# Mutations in a minibinder against the putative mRNA interferase YoeB

The target was the putative mRNA interferase YoeB from Porphyromonas.

Target sequence: MYEVLYTDKATEGIRRLKRHEPQAYKKLLTLLVELQEHPLTGTGQVEPLKGNLAGYWSRRISRRHRLIYRVEEVCIQVIVVNTYDHDYSGE

Starting binder sequence: MLTKKQKKMLKEYKIAVVEAKLLKKELKKRFREAFGPGGIFIDVDATLDEKVPPQPVVFINGVKKKDWKKAKEVVQAAVAEVKKQMQ

This is the structural model for those sequences.
């Protein structure tokens, strides 16, 4: 089972979902449970990203929001919880 | 009118909310002990979704990559302690 760790950008996106889009937030919590158990399979149209985000994965939270994450040896790092048209950062 | 399944889920949700509050407190204590005050944000919420059993979800921000293995161990210890307290 993986522990999930979050960047500042991911944390801010999560706060916005919880405040403004509670159904998307409920989906996010479900996806996070799935990630801990099976990070590369499950709901949300799981797909690997390319280009400057090669090595990262995406899952769909809602029409406007995606969960962008990386699977590391001991944990999962969530870097972005945002709309699909924003620039994603691997920092 | 709630179904029998929905009534069971809401009962389990109330238990998960209590677990989440205890886990948040325990995590804050253990992270402060392990990494010192400041710099690390912790929150815990509980799922309420018919697709998964109600359970806590931990949010941790501010842990540097070099400390990820230690942070995982700290979380696992906190989870074990809270489960023991809730028996």
């Amino acid at each position: 089972m993986y522990e999930v760790l979050y960047t500042d950008k991911a944390t801010e996106g999560i706060r916005r979902l919880k405040r403004h889009e509670p159904q998307a937030y409920k989906k996010l919590l479900t996806l996070l449970v799935e990630l801990q158990e099976h990070p590369l399979t499950g709901t949300g149209q799981v797909e690997p990203l390319k280009g400057n985000l090669a090595g990262y994965w995406s899952r769909r939270i809602s029409r406007r929001h995606r969960l962008i994450y990386r699977v590391e040896e001991v944990c999962i790092q969530v870097i972005v919880v945002n709309t699909y048209d924003h620039d994603y950062s691997g920092e | 009118m709630l179904t029998k399944k929905q009534k069971k889920m809401l009962k389990e949700y109330k238990i998960a909310v209590v677990e989440a509050k205890l886990l948040k407190k325990e995590l804050k204590k253990r992270f402060r002990e392990a990494f010192g005050p400041g710099g690390i944000f912790i929150d815990v919420d509980a799922t309420l979704d018919e697709k998964v059993p109600p359970q806590p979800v931990v949010f941790i921000n501010g842990v540097k990559k070099k400390d990820w293995k230690k942070a995982k161990e700290v979380v696992q210890a906190a989870v074990a302690e809270v489960k023991k307290q809730m028996q």

All structures and binding outcomes described here were computed, and none was measured.

## Ile60Glu/Lys65Tyr

Ile60, in the binder's second strand, lay against target Leu5 and shared a backbone hydrogen bond with target Tyr6. Lys65, in the second helix, formed a salt bridge with target Glu72. For the Ile60Glu/Lys65Tyr variant, predicted affinity declined. The binder docked differently, and neither new residue held a steady contact. Either mutation could have been responsible, and the starting sequence remained the working design.

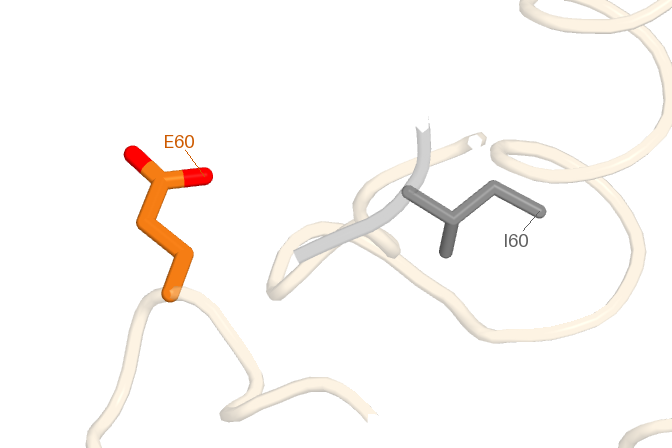
Ile60Glu, with the old binder overlaid on the new pose; close-ups show the old side chain in gray, the new in orange and any target residues in blue. In every panel, a dashed line is a polar contact in that particular model; the text follows the consensus of the predictions, so the two can differ.

## Lys65Asn

This design changed only Lys65, the binder's partner for target Glu72. Modelling Lys65Asn suggested much poorer binding. No reliable pose emerged, possibly because a short, neutral amide could not replace the salt bridge.

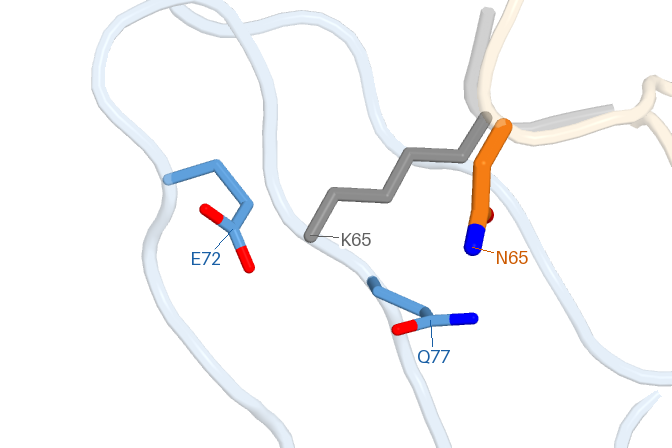
Lys65Asn with target Glu72 and Gln77.

## Lys64Pro

Binder Lys64 sat in a loop without lasting target contact. Following Lys64Pro, predicted binding was essentially unaltered. Proline made no steady contact either, which may explain the tolerance, although binder Lys65 now lay near the similarly charged target Arg70. The mutation was not kept.

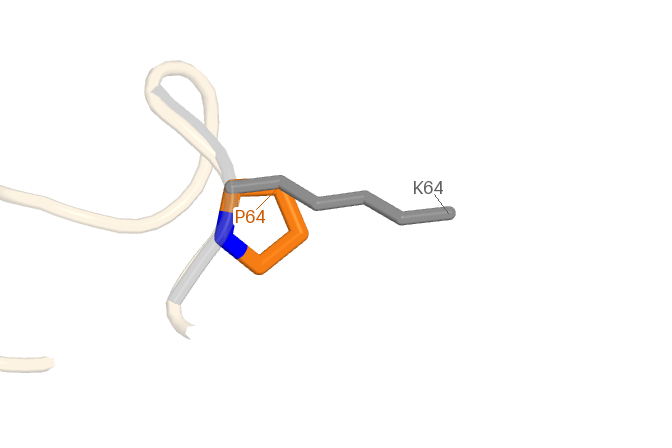
Lys64Pro, with no target residue near enough to draw.

## Asp45Ile

Asp45, in the binder's first strand, formed a salt bridge with target Lys18 and both touched and hydrogen-bonded to target Tyr25. As a result of Asp45Ile, much of the predicted affinity was lost. The binder could not be placed with confidence, probably because isoleucine offered neither a charge nor a hydrogen-bonding side chain.

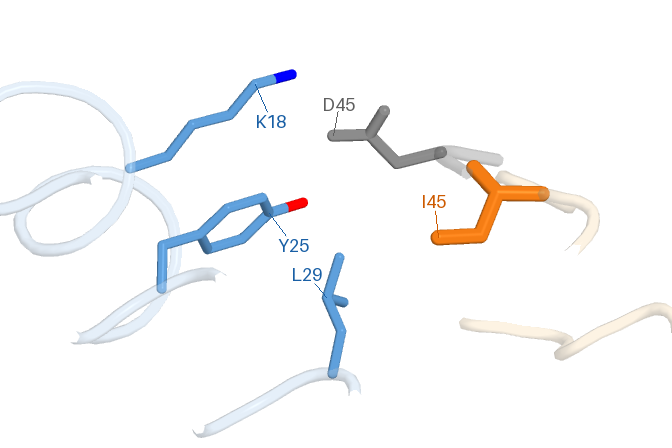
Asp45Ile with target Lys18, Tyr25 and Leu29.

## Thr47Gln

Thr47, in a binder loop, rested on target Leu29. With Thr47Gln in place, the binder was expected to bind less well. Its pose was uncertain, but the longer polar side chain may have fitted beside the leucine less easily than compact threonine.

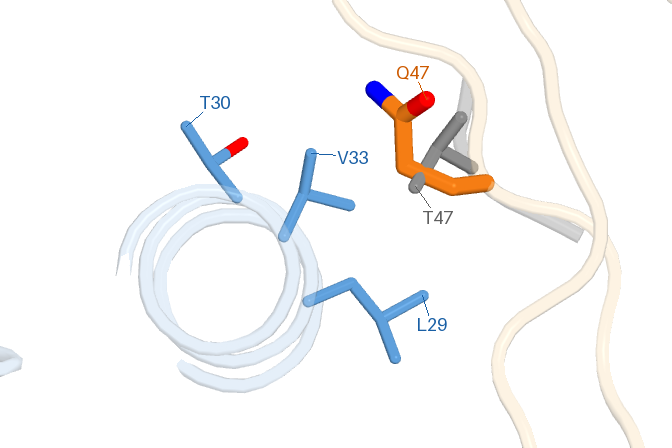
Thr47Gln with target Leu29, Thr30 and Val33.

## Lys72Tyr

Lys72, in the binder's second helix, lay against target Glu3 and Val74. Weaker binding was computed for Lys72Tyr, and no dependable pose was found. A flexible hydrocarbon chain with a positive tip may have suited these nonpolar and acidic neighbours better than a rigid ring.

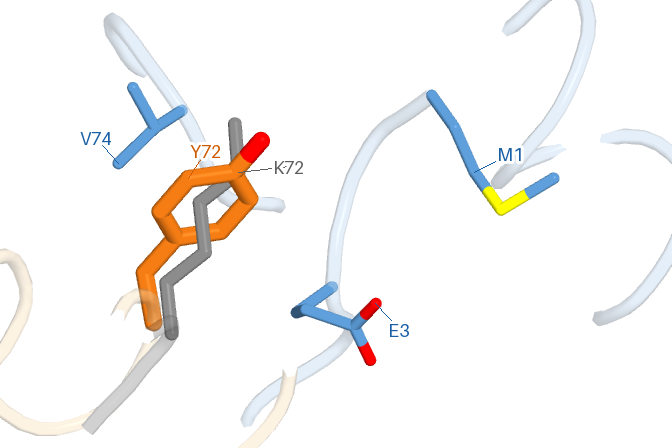
Lys72Tyr with target Met1, Glu3 and Val74.

## Asn61Ser

Asn61, in the binder's second strand, hydrogen-bonded to target Asp8 and to the backbone of target Tyr6 and Thr7. For the Asn61Ser variant, predicted affinity improved. Serine exchanged those bonds for packing against Tyr6 and a hydrogen bond to target Thr11, suggesting that a small hydroxyl side chain fitted more comfortably here. This variant became the working design.

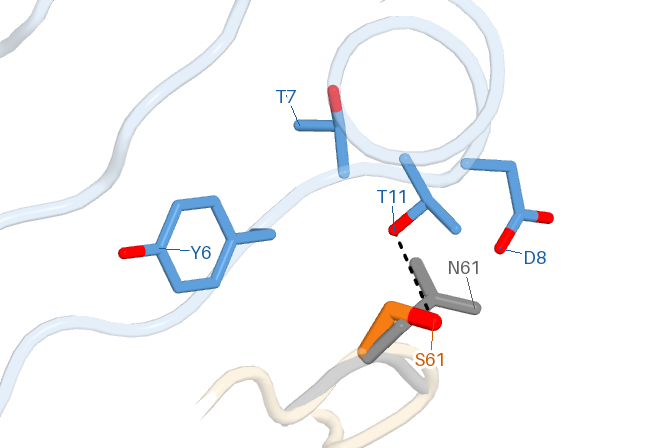
Asn61Ser with target Tyr6, Thr7, Asp8 and Thr11.

## Ile60Val

This mutation shortened binder Ile60, which touched target Leu5 and paired with the backbone of target Tyr6. Modelling Ile60Val suggested roughly unchanged binding. Valine preserved both interactions, and binder Lys72 gained a hydrogen bond to the backbone of target Val74. Either branched, strand-favoring residue apparently served, and the working design kept isoleucine.

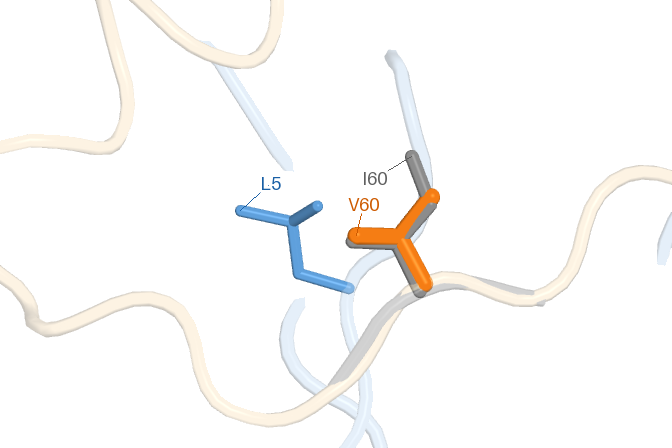
Ile60Val with target Leu5.

## Gln55Trp/Trp68Phe

The binder's loop residue Gln55 touched target Val33, while Trp68, in its second helix, covered target Leu5, Glu72, Cys75 and Gln77. Following Gln55Trp/Trp68Phe, predicted binding was greatly reduced, and the pose became unreliable. Added bulk in the loop, a smaller ring in the helix, or both could have been the cause.

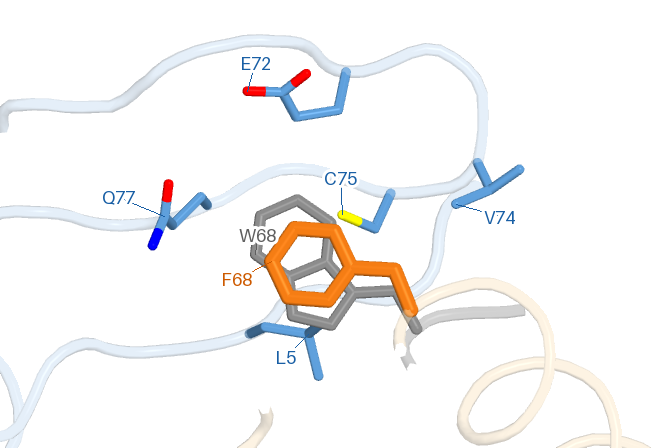
Trp68Phe with target Leu5, Glu72, Val74, Cys75 and Gln77.

## Asp49His

Asp49, in a binder loop, hydrogen-bonded to target Thr30. As a result of Asp49His, predicted affinity fell. Histidine still touched Thr30 but made no hydrogen bond, so the carboxylate was probably the better partner for the threonine.

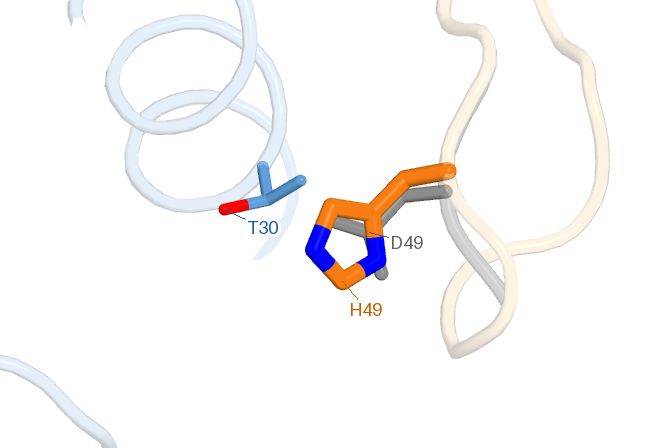
Asp49His with target Thr30.

## Asp45Tyr/Ile60Ala

Binder Asp45 engaged target Lys18 and Tyr25, and binder Ile60 met target Leu5 and Tyr6. With Asp45Tyr/Ile60Ala in place, the binder was expected to bind far less well. No convincing pose remained. Removal of the charge was a plausible cause, as with Asp45Ile, but its effect could not be separated from that of trimming Ile60.

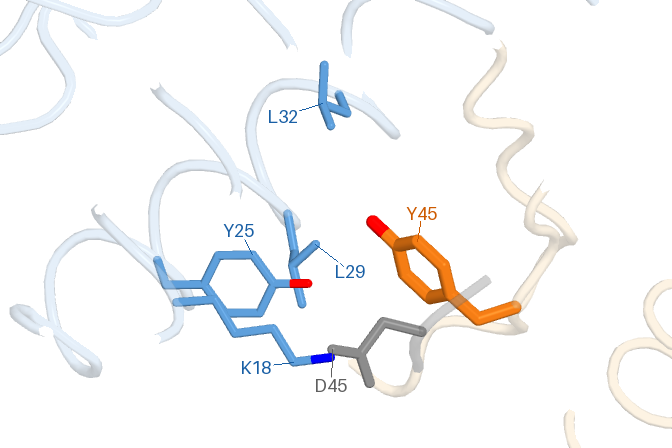
Asp45Tyr with target Lys18, Tyr25, Leu29 and Leu32.

## Lys72His

Histidine replaced binder Lys72 beside target Glu3 and Val74. Much weaker binding was computed for Lys72His. The ring still touched both residues, while elsewhere binder Val52 lost contact with target Thr30. These contacts hardly explained so large a decline, although histidine, like tyrosine, lacked lysine's flexibility and dependable charge.

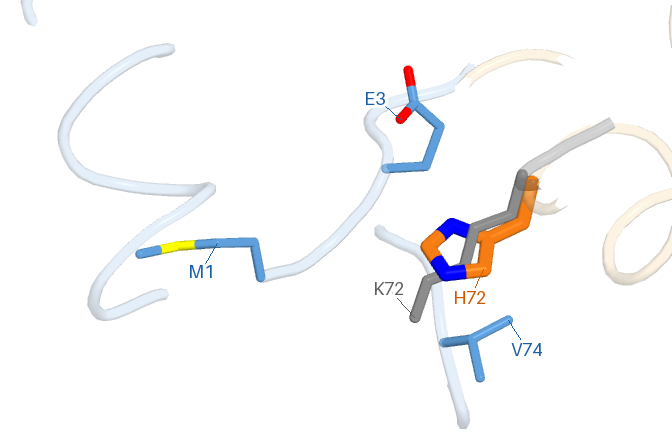
Lys72His with target Met1, Glu3 and Val74.

## Val79Lys

Val79, farther along the binder's second helix, had no persistent contact with the target. For the Val79Lys variant, predicted affinity improved. Lysine formed a salt bridge with target Glu3, binder Gln76 settled against the same glutamate, and binder Lys72 hydrogen-bonded to the backbone of target Val74. The long, positive side chain probably helped by reaching an acid that valine could not. Val79Lys joined Asn61Ser in the working design.

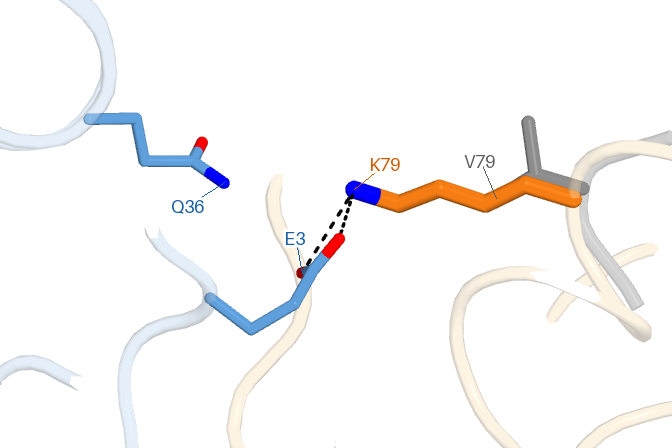
Val79Lys with target Glu3 and Gln36.

## Phe59Tyr

Phe59, in the binder's second strand, nestled among target Tyr6, Ile14, Leu29 and Leu32. Modelling Phe59Tyr suggested far poorer binding. Tyrosine gained a hydrogen bond to target Tyr25 but lost contact with Leu29, and binder Val52 parted from target Thr30. Accommodating a hydroxyl in this hydrophobic patch apparently cost more than the new bond returned.

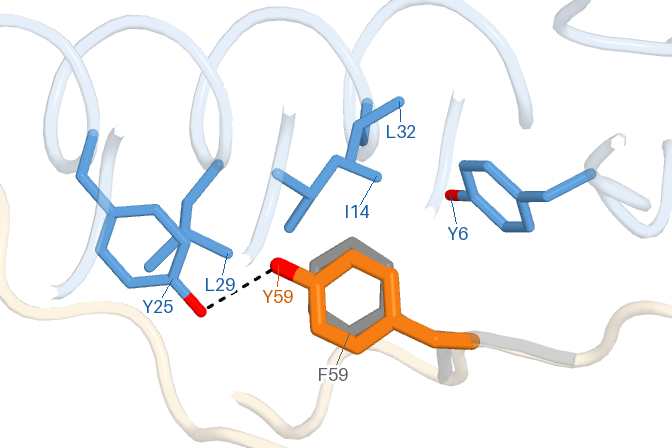
Phe59Tyr with target Tyr6, Ile14, Tyr25, Leu29 and Leu32.

## Trp68Leu

Binder Trp68 spanned target Leu5, Glu72, Cys75 and Gln77. Following Trp68Leu, predicted binding was sharply reduced. Leucine only grazed Leu5, which suggested that covering this surface required the broad indole ring.

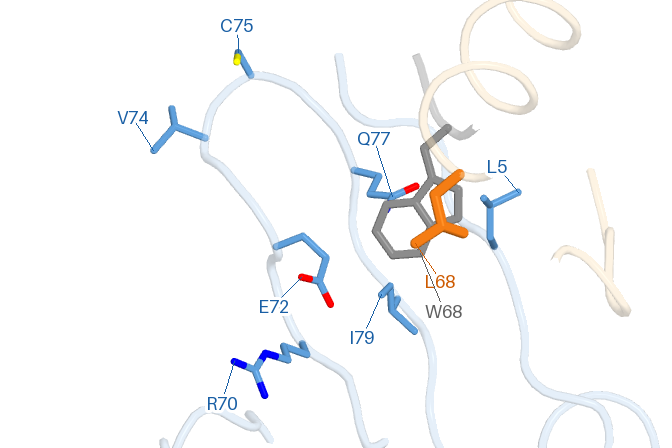
Trp68Leu with target residues including Leu5, Glu72, Cys75 and Gln77.

## Ser61Trp

Binder Ser61 touched target Tyr6 and hydrogen-bonded to target Thr11. As a result of Ser61Trp, predicted affinity dropped. Tryptophan lay against both residues without the hydrogen bond, and binder Gln76 lost contact with target Glu3. The site again seemed to prefer a small polar side chain.

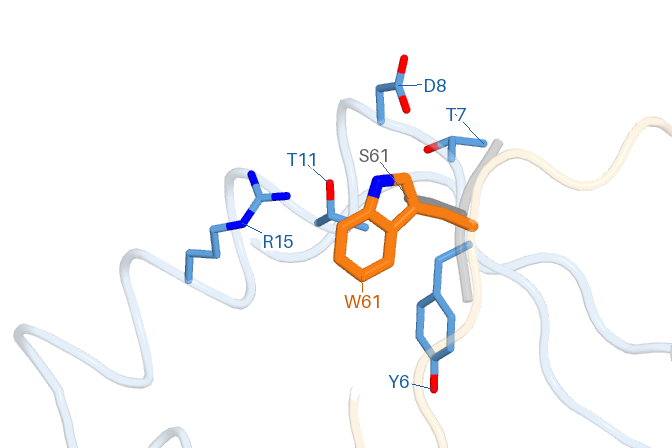
Ser61Trp with target Tyr6, Thr7, Asp8, Thr11 and Arg15.

## Val58Ile

Val58, in the binder's second strand, only brushed target Val4 and Tyr6. With Val58Ile in place, the binder was expected to bind about as well as before. Isoleucine made just a glancing contact with Tyr6, so its extra carbon probably had little to contribute. The mutation was not carried forward.

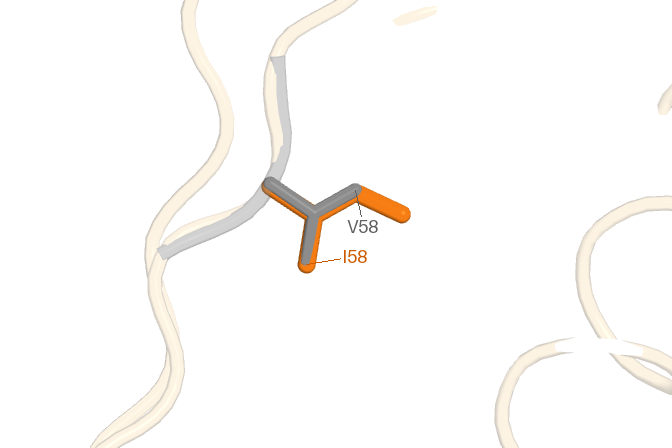
Val58Ile, with no target residue near enough to draw.

## Phe41Tyr/Val75Ile

Phe41, in the binder's first strand, rested on target Arg15, and Val75, in its second helix, touched target Glu3. Tighter binding was computed for Phe41Tyr/Val75Ile. Tyr41 lay against target Thr11 instead, Ile75 stayed on Glu3, and binder Lys72 lost its hydrogen bond to the backbone of target Val74. The ring's new contact or fuller packing by isoleucine may have helped, but neither mutation was tested alone. Both entered the working design.

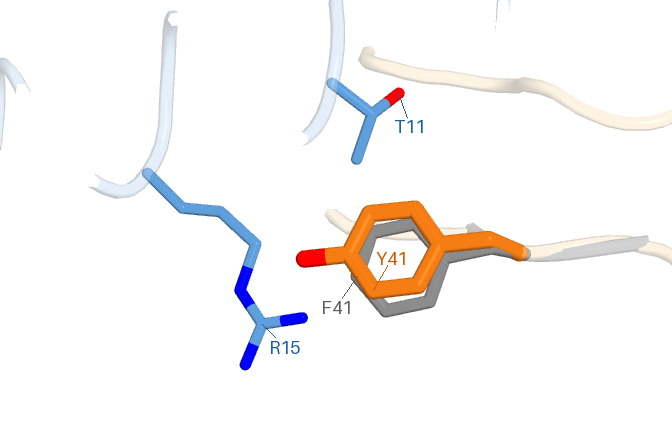
Phe41Tyr with target Thr11 and Arg15.

## Val57Leu/Trp68Val

Val57, in the binder's second strand, touched target Leu29 and Leu32, while binder Trp68 covered target Leu5, Glu72, Cys75 and Gln77. For the Val57Leu/Trp68Val variant, predicted affinity declined. Leu57 additionally reached target Val33, but Val68 retained only Leu5 and Cys75. Elsewhere, binder Ser61 gained a hydrogen bond to target Asp8, binder Val63 met target Leu5, and binder Asp49 no longer packed against target Thr30. Loss of the indole plausibly outweighed the added contacts, in line with Trp68Leu, although this design did not separate the two mutations.

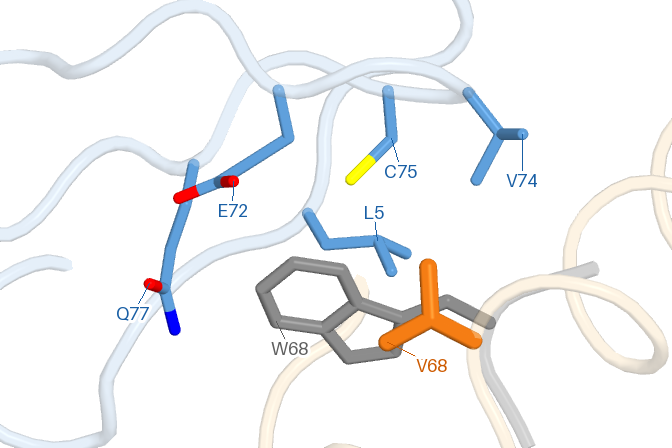
Trp68Val with target Leu5, Glu72, Val74, Cys75 and Gln77.

## Phe41Tyr/Asn61Ser/Val75Ile/Val79Lys

The best design overall carried these four mutations and was predicted to bind far better than the starting binder, with a confidently modelled interface.

Final binder sequence: MLTKKQKKMLKEYKIAVVEAKLLKKELKKRFREAFGPGGIYIDVDATLDEKVPPQPVVFISGVKKKDWKKAKEVIQAAKAEVKKQMQ

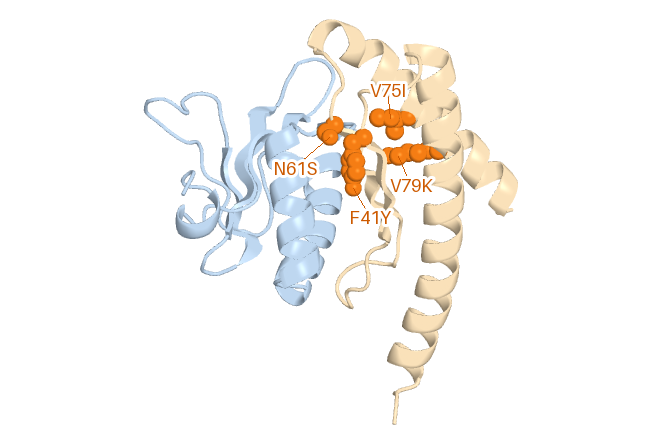
The final complex, with the target in pale blue, the binder in pale orange and the side chains that differ from the start as orange spheres.

## What the predictions favored against YoeB

The predictions favored a hydrophobic centre, with binder Phe59 among target Tyr6, Ile14, Leu29 and Leu32, and binder Trp68 across target Leu5, Glu72, Cys75 and Gln77. Binder position 60 accepted isoleucine or valine, each pairing with the backbone of target Tyr6.

Around this centre, the preferred binder residues were polar: aspartate at 45 for target Lys18 and Tyr25, compact threonine at 47 beside target Leu29, aspartate at 49 for target Thr30, and serine at 61 for target Thr11. Lysines at binder positions 72 and 79 suited the region around target Glu3. Lysine was also preferred to asparagine at 65, although its salt bridge was absent from the final model. Binder Tyr41 and Ile75 were favored as a pair, while the mutations tried at 58 and 64 mattered little.

The predictions argued against adding a hydroxyl to the binder's Phe59, shrinking Trp68, replacing the aspartates at 45 and 49, lengthening Thr47 to glutamine, or placing rings at 61 and 72.